The surface that this 64-residue minibinder covered on its target, a DUF600 family protein from Actinosynnema, consisted of the edge of a β-strand, the face of a neighboring helix and the loops nearby. All structures and binding effects described here were predicted by computation, and none was measured.

Target sequence: MAKRQKLNPLQQREILDEVTGMVLDALPQDWDYLELQHHQVGNHLSLAVGLRVAGGGGREWNPSDQIWYLFQDLRSGMYSEGQGTWFSLLYRLERPGRCSVSYEWEQEPAFSAAPPPDEIDLELRRFPRDPEYVPDWFRVRSSA

Starting binder sequence: SRYEVFDDKDGNVWAYDEDTGKLYKLPPEVAGKLILIFTDRDGDQILAVWDEKTRKFKPIELEQ

A model of the two together, with the target as the first chain:
């Protein structure tokens, strides 16, 4: 059985390189702003995409599914022993040339539906957290 | 540190360190290029520039 592979900072950036390359290859030429949000607890997933084009209009657009798989790889690889991993990733791309990536390790994502207790339990089994790193909202939503 | 990255009227790119109040001029070769602002778990930000030839972000050094 293969061990969970921790990603060092270079390996994390290599995933972002691949994501960014795929995004830039697929965006329409008139793109102005892109936002990708990856929210996850256990197998409970919420994925959001916002694309704005020149003229200020929003446009329906979806990245390759491989990008979401790469974000899941990043999530697994960023696990810190006893501290879990992030619940939310925000990837932004703005013209003329800004890309930002940030992670949320503590706050509950704005899921349309709360994660079921089983997904909270699954999260803690996969990415254990010492008690001081377990968010308060985990305790409210845990299995009784 | 947290950075605000901006262009001046001549196309130079700057990074303002919001924590220390220090201002850094980025290397001239980053002008007009895609700049990554990566935030780690501690909230510290690292800057990198997209290299279209290699299709990789290369870290930007902020030193004097």
């Amino acid at each position: 059985m293969a061990k969970r592979q921790k990603l060092n900072p270079l390996q994390q950036r290599e995933i972002l390189d691949e994501v960014t390359g795929m995004v830039l290859d697929a965006l329409p030429q008139d793109w102005d702003y892109l936002e990708l949000q990856h929210h996850q607890v256990g197998n409970h997933l919420s994925l959001a995409v916002g694309l704005r084009v020149a003229g200020g209009g929003g446009r329906e657009w979806n990245p390759s599914d491989q990008i979401w798989y790469l974000f899941q790889d990043l999530r697994s690889g960023m696990y810190s022993e006893g501290q879990g991993t992030w619940f939310s990733l925000l990837y932004r791309l703005e013209r003329p040339g800004r890309c930002s990536v940030s992670y949320e390790w503590e706050q509950e994502p704005a899921f349309s539906a709360a994660p079921p207790p089983d997904e909270i339990d699954l999260e803690l089994r996969r990415f254990p957290r010492d008690p001081e790193y377990v968010p308060d909202w985990f305790r409210v939503r845990s299995s009784a | 540190s947290r950075y605000e990255v901006f262009d001046d009227k001549d196309g130079n790119v700057w990074a303002y360190d919001e924590d220390t109040g220090k201002l850094y001029k980025l290397p001239p070769e980053v002008a007009g290029k895609l700049i990554l602002i990566f935030t780690d778990r501690d909230g510290d930000q690292i800057l990198a520039v997209w290299d279209e030839k290699t299709r990789k972000f290369k870290p930007i050094e902020l030193e004097q």

In the starting model, the binder's fourth strand paired with the target's edge, with Ile35, Ile37 and Thr39 making backbone hydrogen bonds to target Gly97, Cys99 and Val101. The binder's fifth and sixth strands covered the target helix from Arg13 to Asp25, and its first strand met target Arg98. Each mutant was made from the best design so far, the incumbent, and compared with it.

Carrying I35V, in the binder's fourth strand, the modelled complex appeared about as stable as the starting one. Valine kept the backbone hydrogen bonds to target Gly97 and Cys99 but, being one carbon smaller, gave up isoleucine's contact with target Arg98. That side-chain contact seemed to matter little. The starting design remained the incumbent.

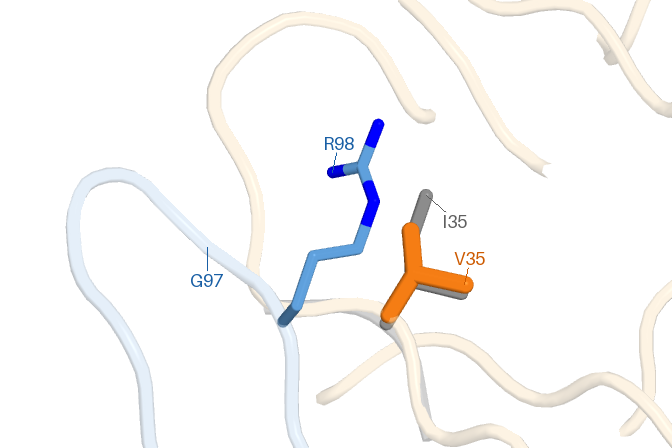
The I35V change beside target Gly97 and Arg98, with the old side chain in gray, the new one in orange and target residues in blue. The close-ups each come from a single predicted structure, whose polar contacts are dashed; the text goes by what most predictions agree on, which may be fewer bonds.

With the incumbent as the baseline, V5D in the first strand sharply lowered predicted affinity. Binder Val5 had rested against target Arg98, whereas the aspartate mutant could not be placed reliably on the target. An acid near an arginine may look attractive, but this position may have needed a nonpolar, strand-favoring side chain. Val5 stayed.

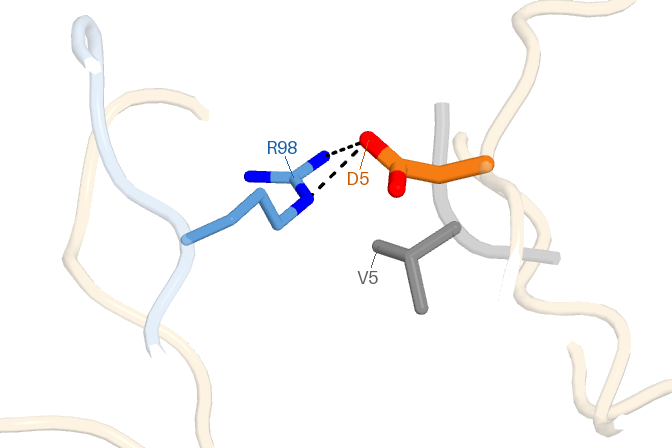
The V5D change, shown with target Arg98.

The D7Y mutant, also altered in the first strand, was predicted to bind worse than the incumbent. Binder Asp7 had formed a salt bridge with target Arg98. Tyrosine found no lasting partner, and binder Ile35 also lost touch with that arginine. Since I35V had shed the latter contact harmlessly, the missing charge pair was the likelier cause, and Asp7 was retained.

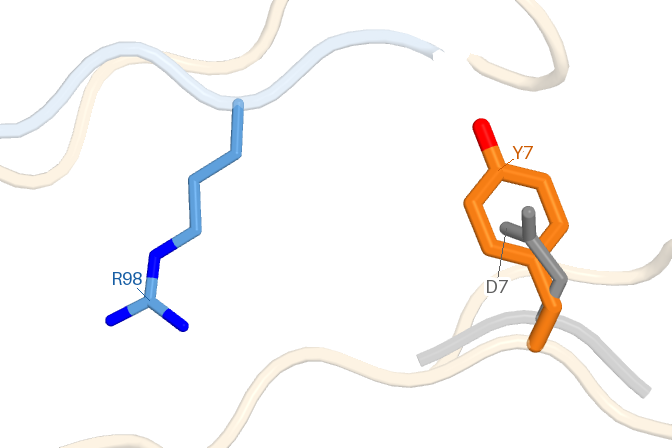
The D7Y change, shown with target Arg98.

R41D, in the binder loop after the fourth strand, left computed binding much as it was. Arginine had hydrogen-bonded to the backbone and side chain of target Gln83 and lain against both Gln83 and Trp105. Aspartate only grazed target Gln12 and Met78, and the contact between binder Ile35 and target Arg98 disappeared. The contacts did not explain why these losses cost so little. The change was not adopted.

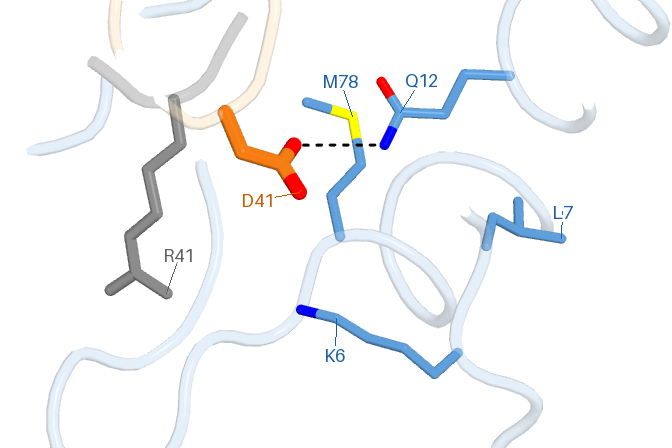
The R41D change, with the old binder laid onto the new pose, near target Lys6, Leu7, Gln12 and Met78.

With V5I on the binder, predicted binding was essentially flat. Isoleucine leaned on target Arg98 just as valine had. Both are nonpolar, branched at the β-carbon and comfortable in strands, which probably explains why this change was tolerated where aspartate was not. With no clear gain, valine stayed.

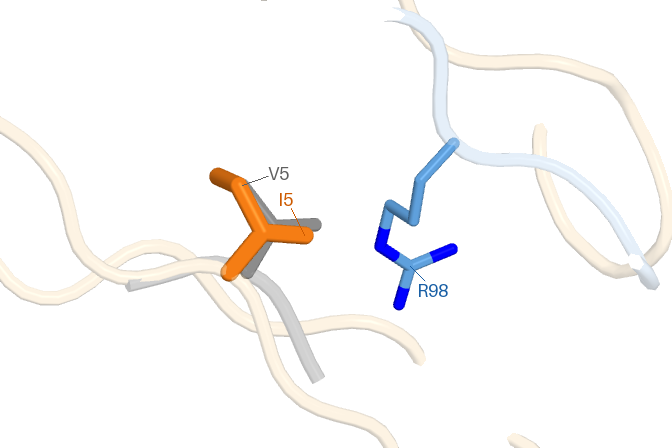
The V5I change beside target Arg98.

Carrying F57W, in the sixth strand, the modelled complex appeared more stable than the incumbent. Phenylalanine had contacted target Arg13, Asp17, Thr20 and Cys99, with a hydrogen bond from its backbone to Asp17. Tryptophan preserved all this, reached target Leu16, and added a hydrogen bond to Thr20 and another from its backbone to Arg13. Nearby, binder Leu36 gained contact with target Ser100 and Val101, and binder Phe38 with Val101. The indole, larger than a phenyl ring and able to donate a hydrogen bond, plausibly fitted the partly polar space between helix and strand more fully. This mutant became the incumbent.

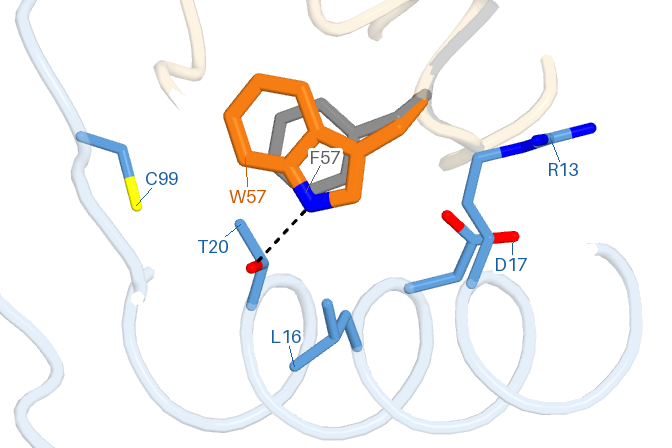
The F57W change among target Arg13, Leu16, Asp17, Thr20 and Cys99.

Against that new baseline, R55E in the sixth strand lowered predicted affinity. Binder Arg55 had lain over target Gly21, hydrogen-bonded to its backbone and formed a salt bridge with target Asp25. Glutamate lost these interactions and put a negative charge close to Asp25, so attraction presumably gave way to repulsion. Arg55 was kept.

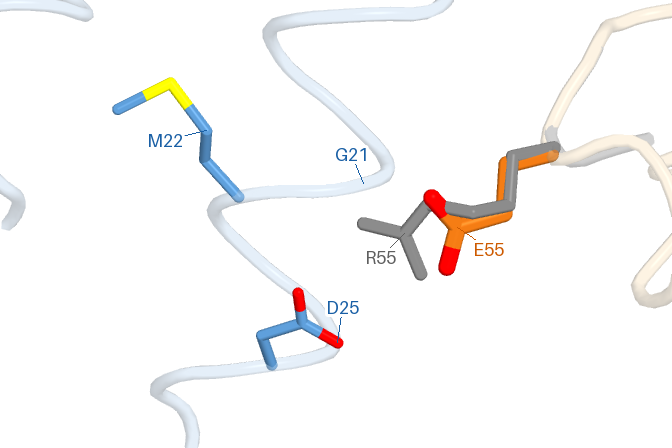
The R55E change near target Gly21, Met22 and Asp25.

The V5Q mutant was compared with the incumbent, and its computed binding was far worse. Where valine had sat against target Arg98, glutamine merely brushed Gly97 and Arg98. The salt bridge from binder Asp7 to Arg98 also vanished, as did the contact of binder Thr39 with target Ser102. Together with V5D and V5I, this suggested that a branched, nonpolar residue helped organize this end of the interface. The change was discarded.

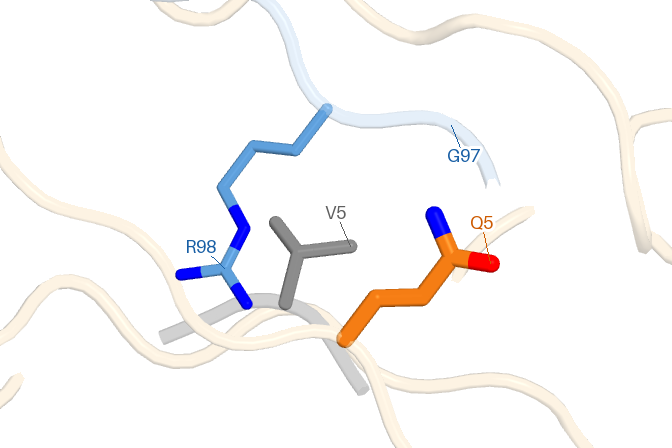
The V5Q change beside target Gly97 and Arg98.

W57V, in the binder's sixth strand, greatly weakened predicted binding. Tryptophan had spanned from the target helix to Cys99 on the target strand, and with valine no dependable arrangement of the complex emerged. The order at this position, tryptophan above phenylalanine and valine far below tryptophan, pointed to a need for a broad aromatic surface. Trp57 stayed.

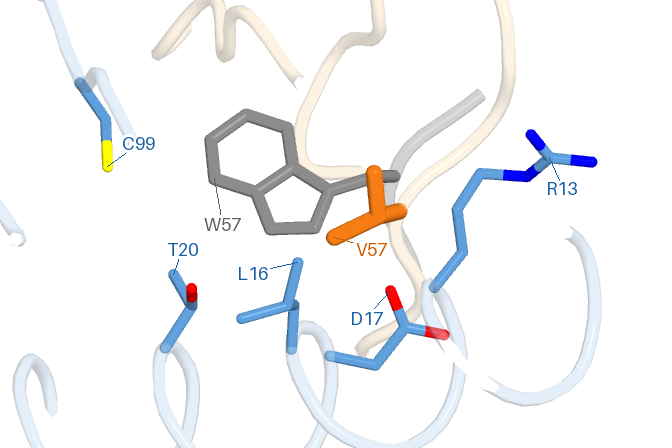
The W57V change, shown with target Arg13, Leu16, Asp17, Thr20 and Cys99.

With L34D, in the loop leading into the fourth strand, predicted binding fell steeply. Binder Leu34 had nestled against target Leu93, Gly97, Arg98 and Cys99, while the mutant had no convincing bound position. Burying a carboxylate on this largely nonpolar patch would carry a high price in lost hydration, a likely reason for the result. Leucine was retained.

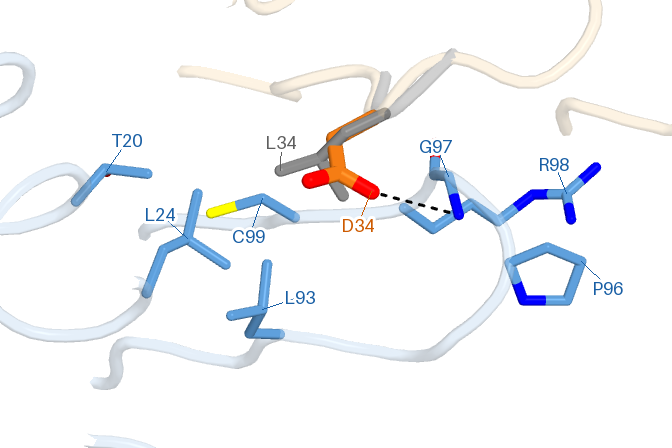
The L34D change, shown with target residues including Leu93, Gly97, Arg98 and Cys99.

Carrying I35K, in the fourth strand, the modelled complex appeared far less stable than the incumbent. Lysine made the same backbone hydrogen bonds to target Gly97 and Cys99 as isoleucine. The losses lay elsewhere: binder Asp7 no longer paired with target Arg98, and binder Thr39 left target Ser102. Valine had been acceptable here, so the added positive charge may have unsettled the nearby arginine. Ile35 stayed.

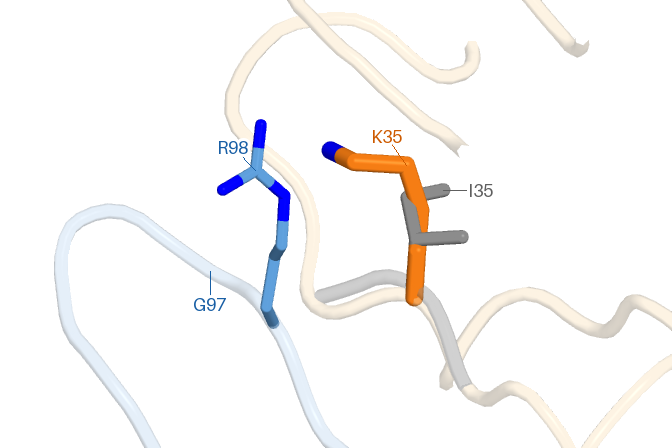
The I35K change beside target Gly97 and Arg98.

Relative to the incumbent, P59F in the sixth strand reduced expected affinity. Phenylalanine touched target Arg13, as proline had, but binder Thr39 lost its contact with target Ser102. The bigger ring won no new partner, and either its bulk or the loss of proline's rigidity may have shifted the binder. Proline was kept.

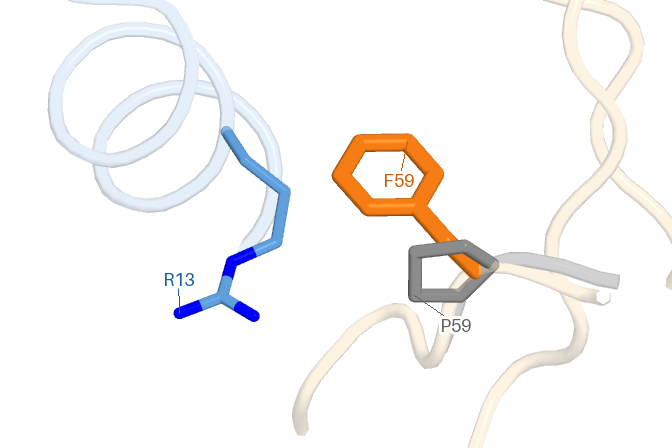
The P59F change beside target Arg13.

The L36W mutant, altered in the fourth strand, was predicted to bind far worse than the incumbent. Binder Leu36 had fitted against target Cys99, Ser100 and Val101, in the middle of the paired strands. With tryptophan, the binder's placement became uncertain. The side chain that had suited position 57 probably lacked room here, and the change was dropped.

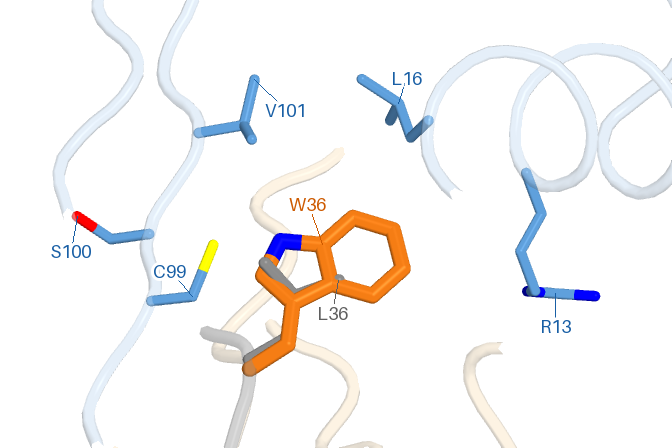
The L36W change, shown with target Arg13, Leu16, Cys99, Ser100 and Val101.

I46F, in the binder's fifth strand, strengthened predicted binding. Neither isoleucine nor phenylalanine made persistent contact with the target, so the interface offered no direct explanation. The ring might have improved packing within the binder and steadied its binding face, although that is conjecture. The mutant became the incumbent, now carrying F57W and I46F.

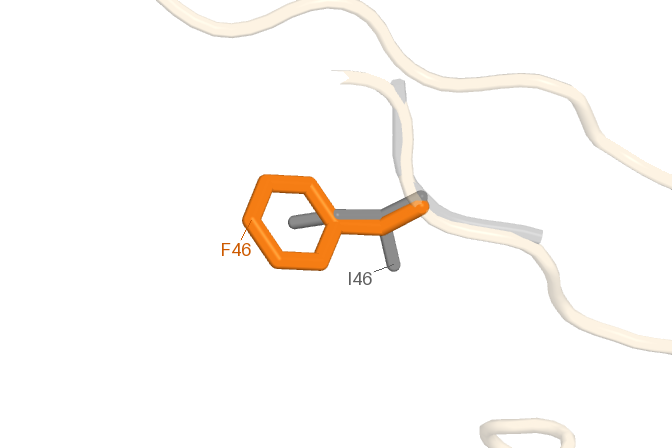
The I46F change, with no target residue close enough to be drawn.

With R41E in the binder loop, computed binding went down. Arginine had held its hydrogen bonds to target Gln83 and its contact with Trp105, despite lying near the like charge of target Arg129. Glutamate kept only Trp105, while binder Phe38 parted from target Val101 and binder Pro59 from target Arg13. Because R41D had also lost Gln83 without clear cost in the starting design, these more distant losses or the changed background may have made the difference. Arg41 remained.

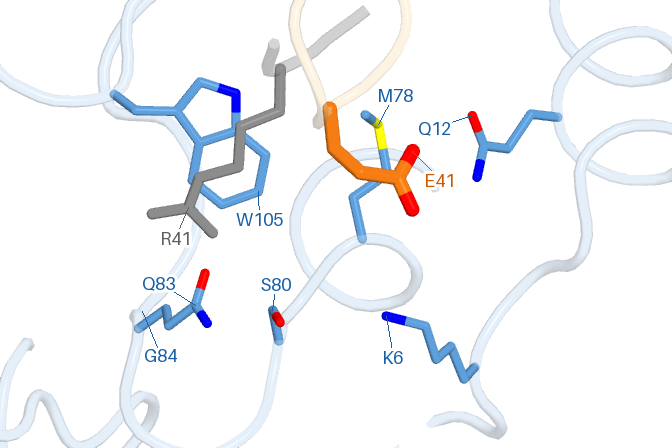
The R41E change near target residues including Ser80, Gln83, Gly84 and Trp105.

Carrying I37T, in the fourth strand, the modelled complex appeared about as stable as the incumbent. Both residues made backbone hydrogen bonds to target Cys99 and Val101. The position seemed to work through its main chain, and threonine, though more polar, shares the β-branching that suits a strand. The incumbent kept Ile37.

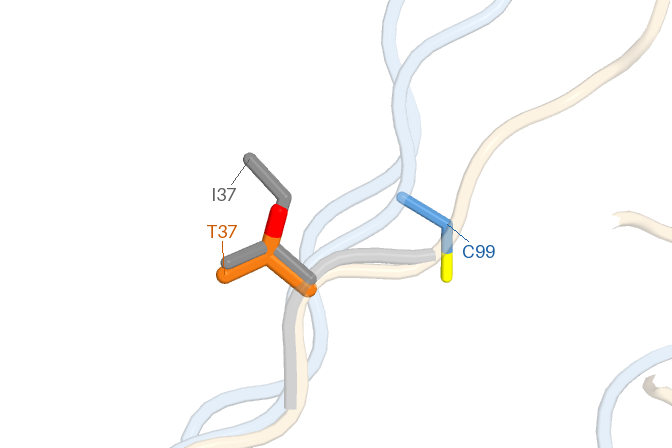
The I37T change beside target Cys99.

K56H, in the sixth strand, kept predicted affinity near baseline. Lysine had lain against target Asp17, and histidine maintained that contact while adding a hydrogen bond to it. A new hydrogen bond often just replaces one made with water, which could account for the lack of gain. The change was not carried forward.

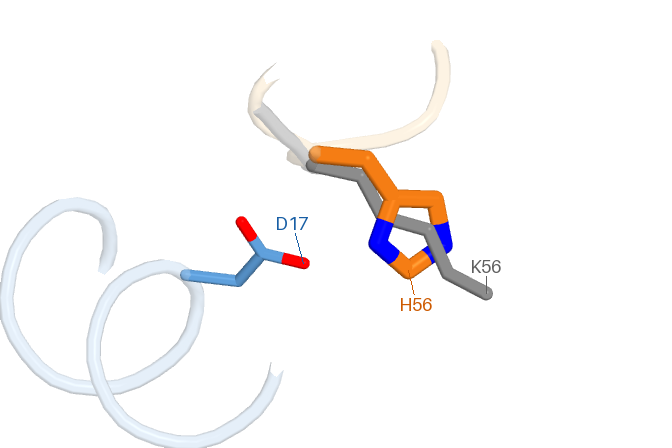
The K56H change beside target Asp17.

The F38V mutant, altered in the fourth strand, was compared with the incumbent, and its computed binding was better. Phenylalanine had pressed against target Leu16, Val101 and Tyr103. Valine hardly reached them, and binder Leu36 lost its contact with Val101 as well, so the contacts did not account for the gain. Valine's preference for strands, or relief of crowding, may have outweighed the lost packing. This mutant became the incumbent.

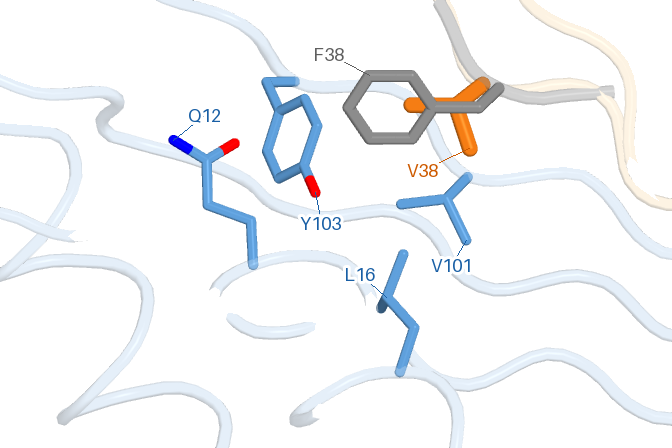
The F38V change near target Gln12, Leu16, Val101 and Tyr103.

L36R, in the binder's fourth strand, severely weakened predicted binding. In the incumbent, Leu36 still rested against target Cys99 and Ser100, but with arginine the model gave no trustworthy position for the binder. A long, charged side chain was probably hard to accommodate beside the paired strands. Together with L36W, this suggested a space suited to a nonpolar residue of about leucine's size. Leu36 stayed.

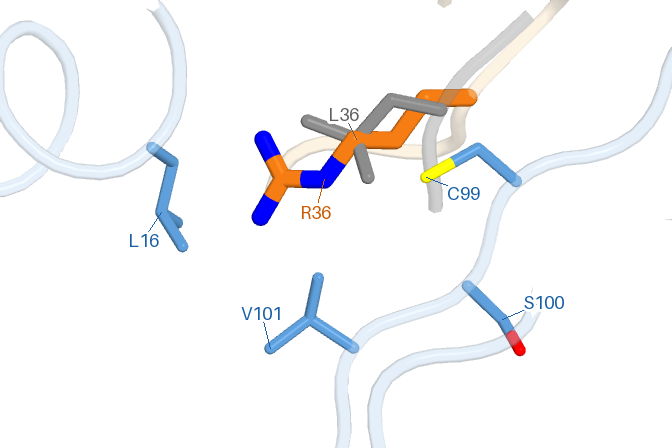
The L36R change, shown with target Leu16, Cys99, Ser100 and Val101.

The best design overall thus combined F38V, I46F and F57W. It was predicted to bind far better than the starting binder, and its interface was modelled with confidence.

Final binder sequence: SRYEVFDDKDGNVWAYDEDTGKLYKLPPEVAGKLILIVTDRDGDQFLAVWDEKTRKWKPIELEQ

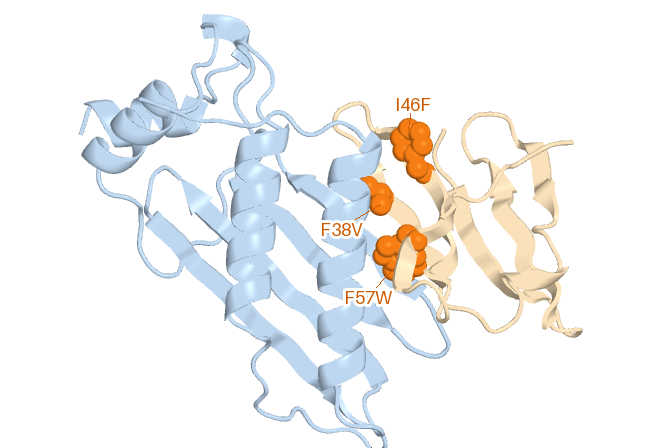
The whole final complex, with the target in pale blue, the binder in pale orange and the side chains changed by F38V, I46F and F57W as orange spheres.

Taken together, the predictions favored a binder that paired with the target's strand edge through the backbone of positions 35, 37 and 39, with leucines at 34 and 36 supplying nonpolar contact alongside. They tolerated valine at 35 and threonine at 37. Around target Arg98, they favored an aspartate at binder position 7 and a branched, nonpolar residue at 5. Over the target helix, they preferred tryptophan at 57, arginine at 55 opposite target Asp25, and proline at 59. Binder Trp50 also covered this helix, but was never varied. Valine at 38 and phenylalanine at 46 were favored for reasons the contacts did not reveal, and the evidence for arginine at 41 was mixed.

The changes to avoid, by the same predictions, were aspartate or glutamine at binder position 5, loss of the acid at 7, an acid at 34 or 55, lysine at 35, tryptophan or arginine at 36, glutamate at 41, a small side chain at 57 and a bulky ring at 59.